An arginine, long and positively charged, stood out among the small nonpolar side chains of the site studied here. The site belonged to the oxygen regulatory protein NreC from Alphaproteobacteria, possibly represented by just one domain, and the binder was a helical miniprotein of 83 residues.

Target sequence: MSEALLAHYLAHPGRSSELDLLTGREREVVQLIAEGQSSKKVSETLAISLKTVETHRASAMHKLGLSTTAALVRYAVRNKLIEP

Starting binder: SGEKAREIRDLLRSGASIEEALERFRQLVRDNGVDLQEAVQIAVILFIALDAEGMSEDDPRYQSITMQIAALVERAERAAAAQ

Here is the predicted structure of the unmutated complex.
């Protein structure tokens, strides 16, 4: 049930408070990038323009204090936002 | 999909060090043997293995491994952008 997953993200204050700064769209973009989708693939998956993906990525990365995909992947592993 | 990530996971399961798995990852990226999605999958496997060792983030070995993973992901990302 998606409610349990949402509760997990909202109920884990020890993971990172920076995630609370992301909009819903920014969270979706970050998740897909951290799973290895290129911006082009993310745009296809979410059915939004590549420019919009890049804007969300830039805004999210700024809010998280991250500058690279690898740093985002590392962040996602540390905060248990993705699994292998 | 995921064949090379499974290879890396199997190396670690068989007792290979993170450095050995990282070297195989480097070869795969150099030879264009993984796309960006699989490179990220491998990076996840390696970051999880690194965390399991329990070393300090200030340890030079930790820093070296994370920098090398990052460089390989960046190379795979540049290759994906060029397509």
């Amino acid at each position: 049930m998606s409610e349990a997953l949402l509760a997990h993200y909202l109920a884990h204050p020890g993971r990172s408070s920076e995630l609370d700064l992301l909009t819903g769209r920014e969270r979706e973009v970050v998740q897909l990038i951290a799973e290895g989708q290129s911006s082009k693939k993310v745009s296809e998956t979410l059915a939004i323009s590549l420019k919009t993906v890049e804007t969300h990525r830039a805004s999210a990365m700024h809010k998280l204090g991250l500058s690279t995909t690898a740093a985002l992947v590392r962040y996602a592993v540390r905060n248990k936002l993705i699994e292998p | 999909s995921g064949e090379k990530a499974r290879e890396i996971r199997d190396l670690l399961r068989s007792g290979a060090s993170i450095e050995e798995a990282l070297e195989r990852f480097r070869q795969l990226v150099r030879d264009n043997g993984v796309d960006l999605q699989e490179a990220v999958q491998i990076a996840v496997i390696l970051f999880i293995a690194l965390d399991a060792e329990g070393m300090s983030e200030d340890d030079p070995r930790y820093q070296s491994i994370t920098m090398q993973i990052a460089a390989l992901v960046e190379r795979a990302e540049r290759a994906a952008a060029a397509q």

That arginine was the target's Arg74, on a helix that also carried Thr69, Ala70, Val73, Val77 and Arg78. Target loops added Gly36, Ser38, Ile82 and Pro84. The binder faced this surface mainly with its third and fourth helices. All structures and binding outcomes here were predicted by computer, and none was measured. Each mutant was made from the running best and compared with it, beginning with the starting binder.

The first mutant was Val44Thr, in the binder's third helix, where the valine lay against the target's Val77 and Pro84. After this edit, the binder was predicted to bind more loosely. Threonine gave up both contacts and hydrogen bonded to the backbone of the target's Ala34. It has nearly the shape of valine, so its hydroxyl probably suited this nonpolar spot poorly.

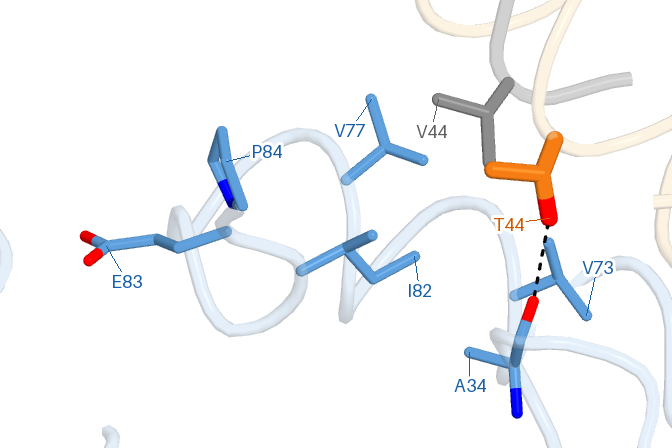
Val44Thr near the target's Ala34, Val77 and Pro84, with the old side chain gray, the new one orange and target residues blue. Dashes in these pictures mark polar contacts in a single prediction; only those that persist from model to model count as bonds in the text.

Phe47Asp+Asp51Tyr changed two residues of the same helix. Phe47 covered the target's Val73, Arg74 and Val77, and Asp51 formed a salt bridge with its Arg74. With this pair, expected affinity fell sharply. The model could not place the binder reliably. Putting a charge on a nonpolar patch and removing a salt bridge were both plausible causes, and could not be separated.

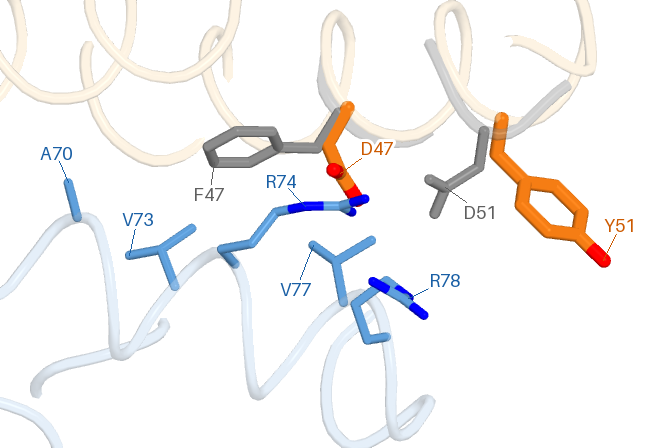
Phe47Asp+Asp51Tyr laid onto the earlier design's pose, near the target's Val73, Arg74, Val77 and Arg78.

Val44Leu lengthened the side chain that met the target's Val77 and Pro84. Upon this edit, the modelled complex formed far less readily. Leucine touched the target's Ile82 instead, while the binder's Leu36 and Val40 lost hold of the target's Ser38 and Val73, respectively. The extra bulk probably pushed the helix out of place.

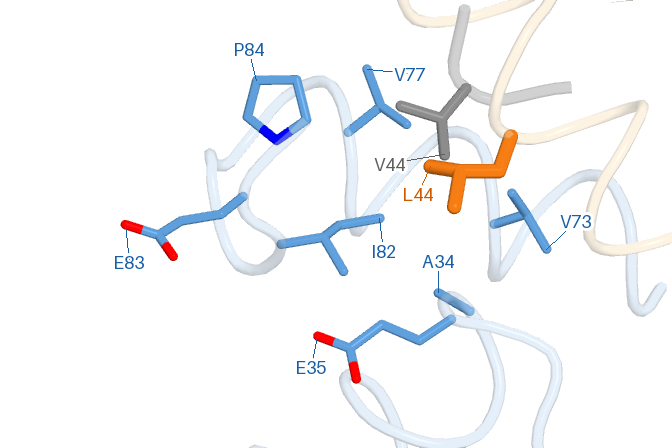
Val44Leu near the target's Val77, Ile82 and Pro84.

Phe47Ile replaced the ring over the target's Val73, Arg74 and Val77 with a branched aliphatic group. Afterward, the binder was predicted to bind much more loosely. Isoleucine kept Arg74 and Val77 but missed Val73. Hydrophobicity alone was apparently insufficient, and a side chain that branches right beside the backbone may have had the wrong reach.

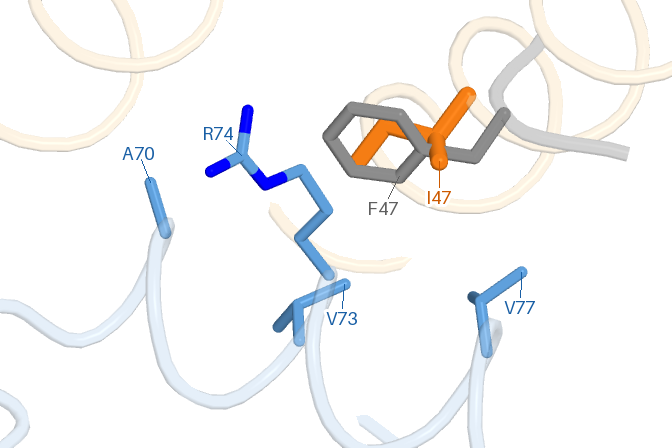
Phe47Ile near the target's Val73, Arg74 and Val77.

Phe47His put a smaller, polar ring in place of the phenylalanine on that same patch. In this case, computed affinity dropped steeply. Histidine also missed the target's Val73, and new salt bridges from the binder's Asp51 and Glu57 did not compensate. A ring as such was evidently not enough, and nonpolar coverage of that valine seemed to matter.

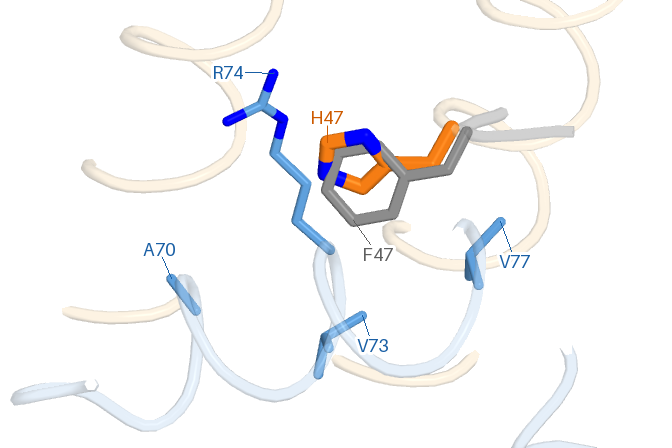
Phe47His near the target's Val73, Arg74 and Val77.

Gln37Arg+Gln41Glu altered two glutamines in the binder's third helix. Gln37 rested on the target's Gly36, while Gln41 had no lasting target contact. Upon these edits, the modelled complex formed more readily, and the mutant became the running best. Arg37 made a backbone-to-backbone hydrogen bond with Gly36, which the binder's Leu36 now touched too, and Glu41 stayed clear of the target. Opposite charges one turn apart can steady a helix, which may have helped, but neither edit could be credited alone.

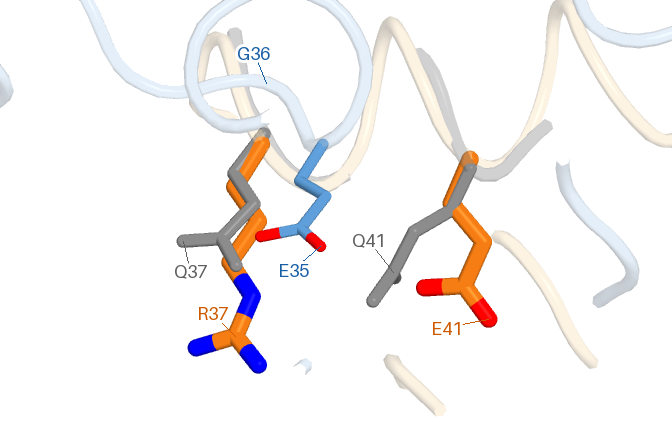
Gln37Arg+Gln41Glu near the target's Glu35 and Gly36.

Phe47Ile+Glu57Ala removed both the ring on the target's nonpolar patch and a loop glutamate that paired with the target's Arg78. After these edits, the binder was expected to bind far more loosely. No dependable bound arrangement emerged. Since isoleucine alone had already done badly, the cost of losing the glutamate remained unknown.

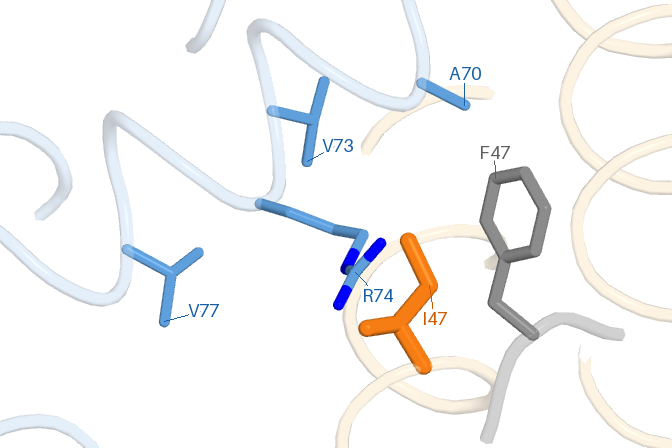
The Phe47Ile edit of this mutant, near the target's Val73, Arg74 and Val77.

Ala70Leu enlarged a residue in the binder's fourth helix that only grazed the target's own Ala70. With this edit, predicted affinity decreased greatly. The binder's position on the target became uncertain. A light contact need not mean spare room, and the leucine may simply have been too large.

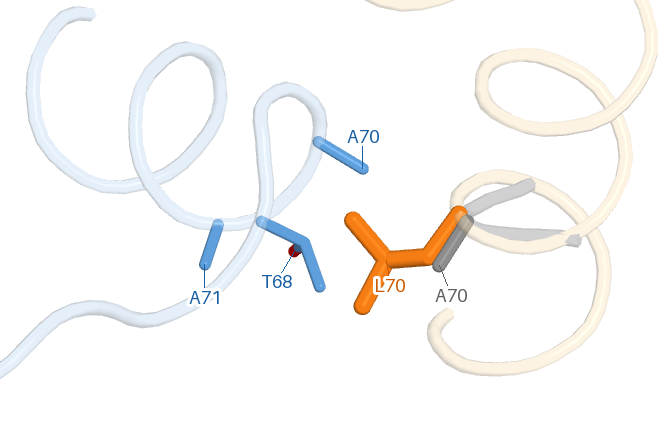
Ala70Leu laid onto the earlier design's pose, near the target's Thr68, Ala70 and Ala71.

Leu36Thr shortened a third-helix side chain that lay against the target's Gly36 and Ser38. Upon this edit, the modelled complex formed much less readily. Threonine made no persistent target contact, and the backbone hydrogen bond of the binder's Arg37 disappeared. A short, branched residue probably could not reach this target loop.

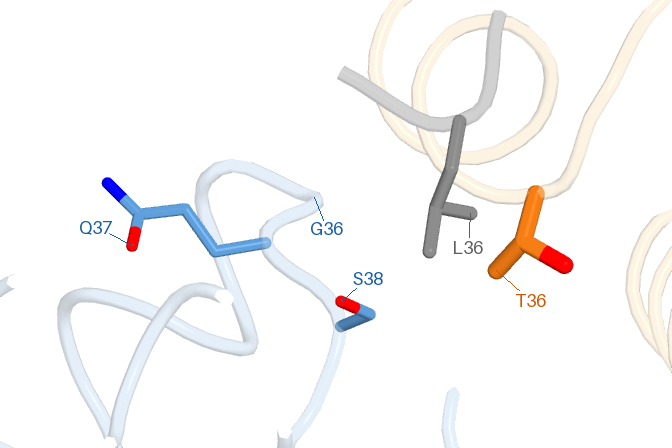
Leu36Thr near the target's Gly36, Gln37 and Ser38.

Glu77Asp trimmed one methylene from a fourth-helix glutamate that leaned on the target's Thr69 and hydrogen bonded to it. After the edit, the binder was predicted to bind much more loosely. It had no well-defined placement. Because the charge was unchanged, the likely cause was lost reach, perhaps along with aspartate's weaker preference for helices.

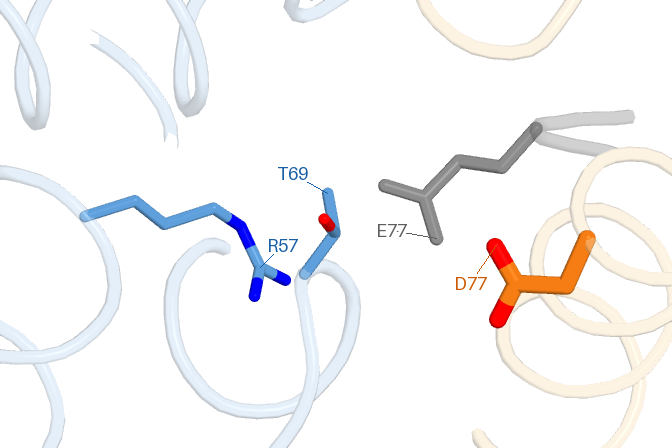
Glu77Asp laid onto the earlier design's pose, near the target's Arg57 and Thr69.

Phe47Ile was then made alone in the binder carrying Arg37 and Glu41, again removing the ring from the target's nonpolar patch. Here, expected affinity fell sharply. This time the model settled on no convincing complex. Isoleucine was thus enough to account for the earlier result with Phe47Ile+Glu57Ala.

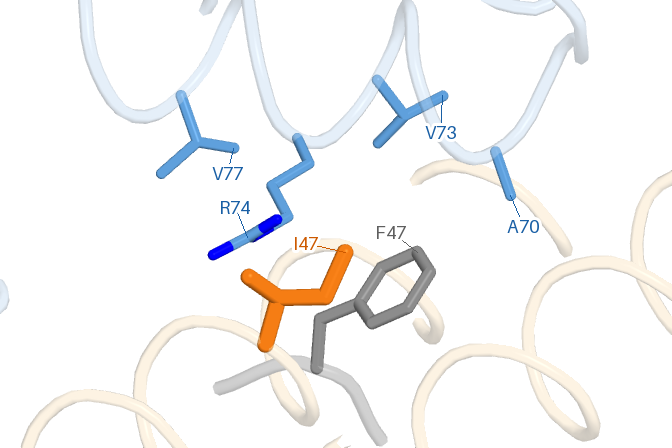
Phe47Ile near the target's Ala70, Val73, Arg74 and Val77.

Glu57Arg reversed the charge of the loop residue that formed a salt bridge with the target's Arg78. Upon this edit, the modelled complex formed far less readily. The new arginine lay against Arg78, bringing positive charges together. Repulsion in place of attraction was the likely reason, and added contacts from the binder's Asp51 and Tyr62 to the target's Arg74 did not offset it.

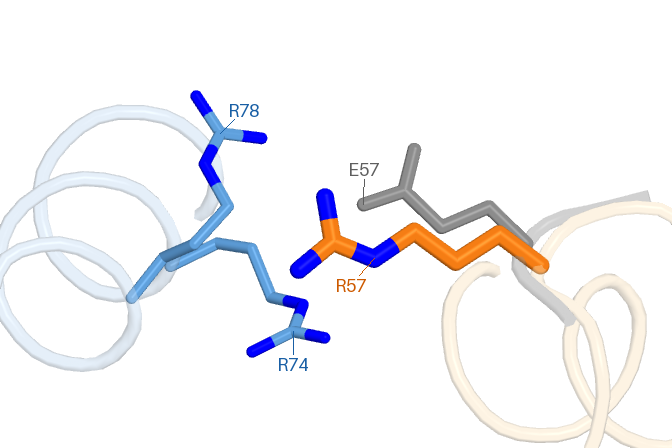
Glu57Arg near the target's Arg74 and Arg78.

Val73Gln changed the binder's own Val73, which sat in the fourth helix against the target's Thr69 and Ala70. After this edit, predicted binding was much looser. The model offered no trustworthy docking to inspect. A longer, polar side chain presumably fitted badly where a compact nonpolar one had been.

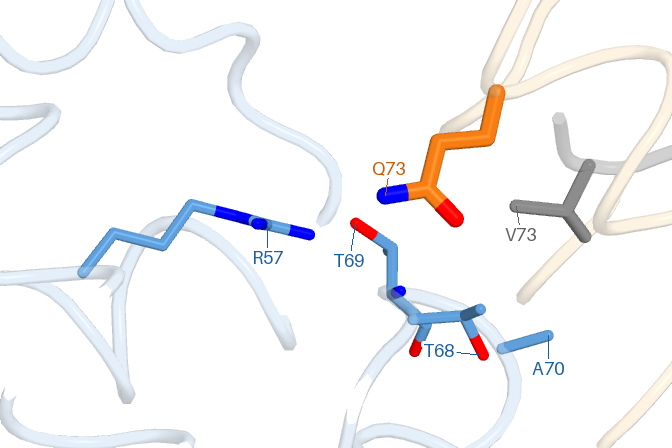
Val73Gln laid onto the earlier design's pose, near the target's Thr69 and Ala70.

Ala80Gly removed a methyl group, late in the binder's fourth helix, that just brushed the target's Ser38. With this edit, computed affinity decreased greatly. How the binder sat was left unresolved. So faint a contact did not explain the loss, though glycine's flexibility may have weakened the helix.

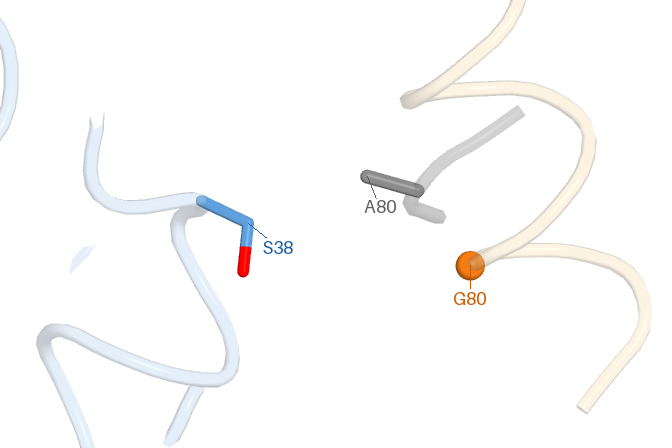
Ala80Gly laid onto the earlier design's pose, near the target's Ser38.

Ile48Val shortened a third-helix residue that by then touched the target's Val77 and Pro84. Upon this edit, the modelled complex formed more readily, and the mutant became the running best. Valine kept only Pro84, and the binder's Phe47 traded the target's Val77 for its Ala70. Less bulk may have let the helix settle more comfortably.

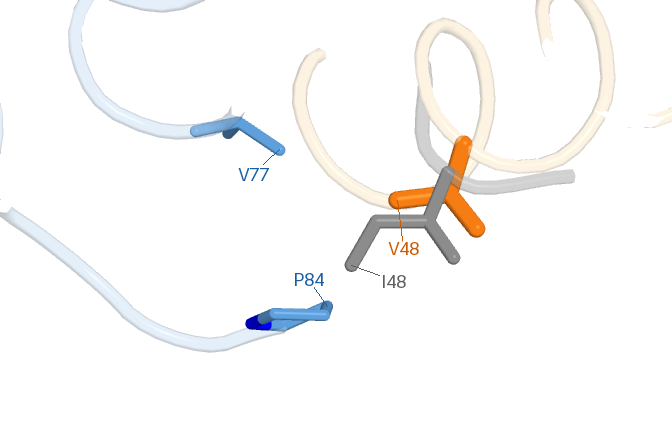
Ile48Val near the target's Val77 and Pro84.

Val44Ala reduced the valine against the target's Val77 and Pro84 to a methyl group. After this edit, the binder was predicted to bind tighter, and the edit joined the running best. Alanine retained Pro84, and the binder's Tyr62 gained a hydrogen bond to the target's Arg74. Together with the threonine and leucine mutants, this suggested a cramped, nonpolar spot. Alanine's strong preference for helices may also have helped.

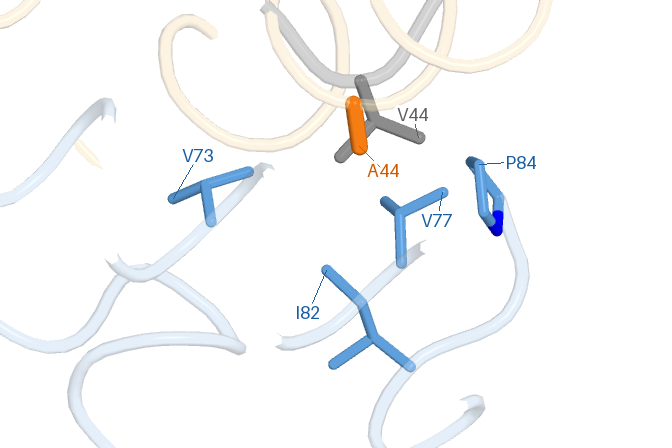
Val44Ala near the target's Val77, Ile82 and Pro84.

Phe47Leu replaced the ring, which now covered the target's Ala70, Val73 and Arg74. With this edit, expected affinity stayed about the same, so the running best kept phenylalanine. Leucine lost Ala70 but, unlike isoleucine and histidine earlier, still reached the target's Val73. That reach may have mattered more than aromaticity, although the neighboring binder residues 44 and 48 had also changed since those mutants.

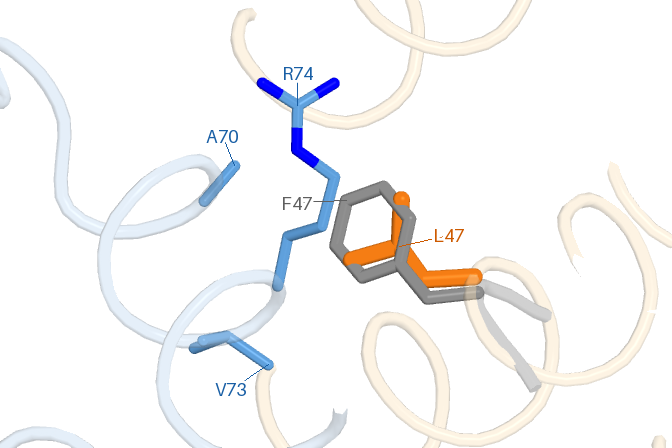
Phe47Leu near the target's Ala70, Val73 and Arg74.

Leu36Gln put a polar side chain where leucine rested on the target's Ser38. Upon this edit, the modelled complex formed about as readily, and the edit was not kept. Glutamine preserved the Ser38 contact that threonine had lost in an earlier design, suggesting that length counted for more than hydrophobicity here.

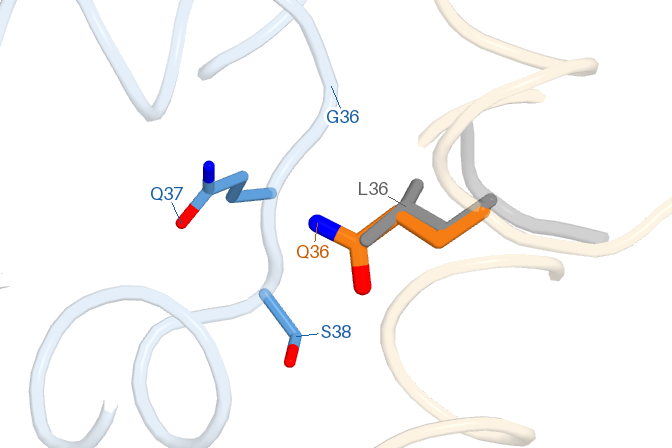
Leu36Gln near the target's Gly36, Gln37 and Ser38.

Arg37Thr replaced an arginine that now only skimmed the target's Glu35 and Gly36. After this edit, the binder was predicted to bind much as before, and the running best stood. Threonine hydrogen bonded to the backbone of Gly36 through both its own backbone and its side chain. Those bonds brought no clear gain, and the arginine's charge seemed dispensable at this stage.

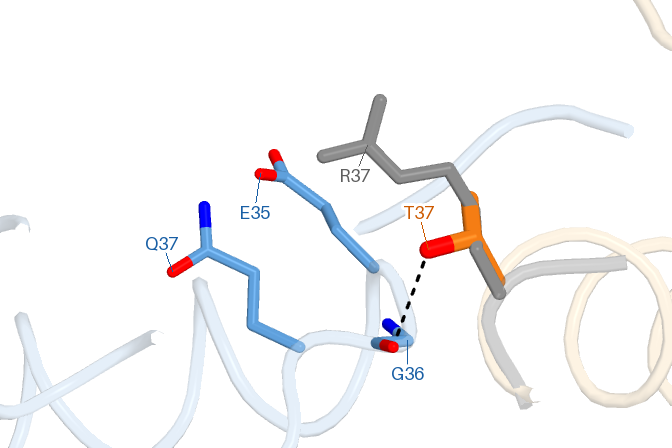
Arg37Thr near the target's Glu35, Gly36 and Gln37.

The best design overall carried Gln37Arg+Gln41Glu+Val44Ala+Ile48Val. It was predicted to bind far better than the starting binder, with a confidently modelled interface.

Final binder: SGEKAREIRDLLRSGASIEEALERFRQLVRDNGVDLREAVEIAAILFVALDAEGMSEDDPRYQSITMQIAALVERAERAAAAQ

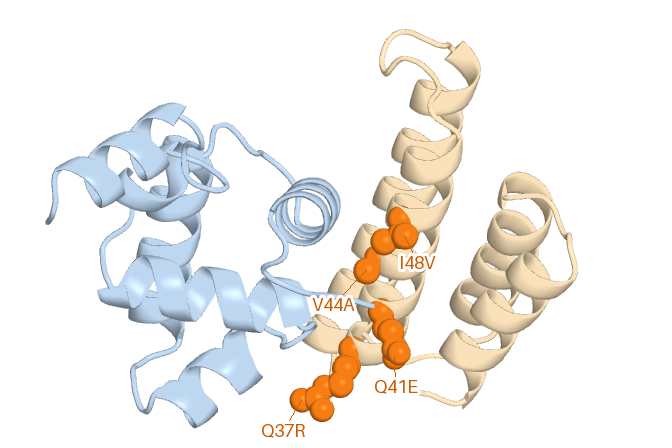
The whole final complex, with the target pale blue, the binder pale orange and the side chains that differ from the start as orange spheres.

The predictions favored a nonpolar center fitted closely to the target. Binder position 47 needed a side chain that reached the target's Val73 and Arg74, which phenylalanine did, as did leucine in the final design's setting. Small nonpolar residues, Ala44 and Val48, were preferred opposite the target's Pro84. The binder's Val40, never varied, lay against the target's Gly36 and Val73. Position 36 seemed to need the length of leucine or glutamine to meet the target's Ser38, while position 37 accepted arginine or threonine.

Around that center, the favored design met the target's Arg78 with the acidic Asp51 and Glu57, and both target arginines with hydrogen bonds from Tyr62, though only position 57 of these was tested alone. On the binder's fourth helix, the predictions favored a compact Val73 against the target's Thr69 and Ala70, a full-length Glu77 reaching Thr69, and alanines at 70 and 80. They argued against added bulk at binder positions 44 and 70, threonine at 36 or 44, isoleucine or histidine at 47, a positive charge at 57, glutamine at 73, aspartate at 77 and glycine at 80.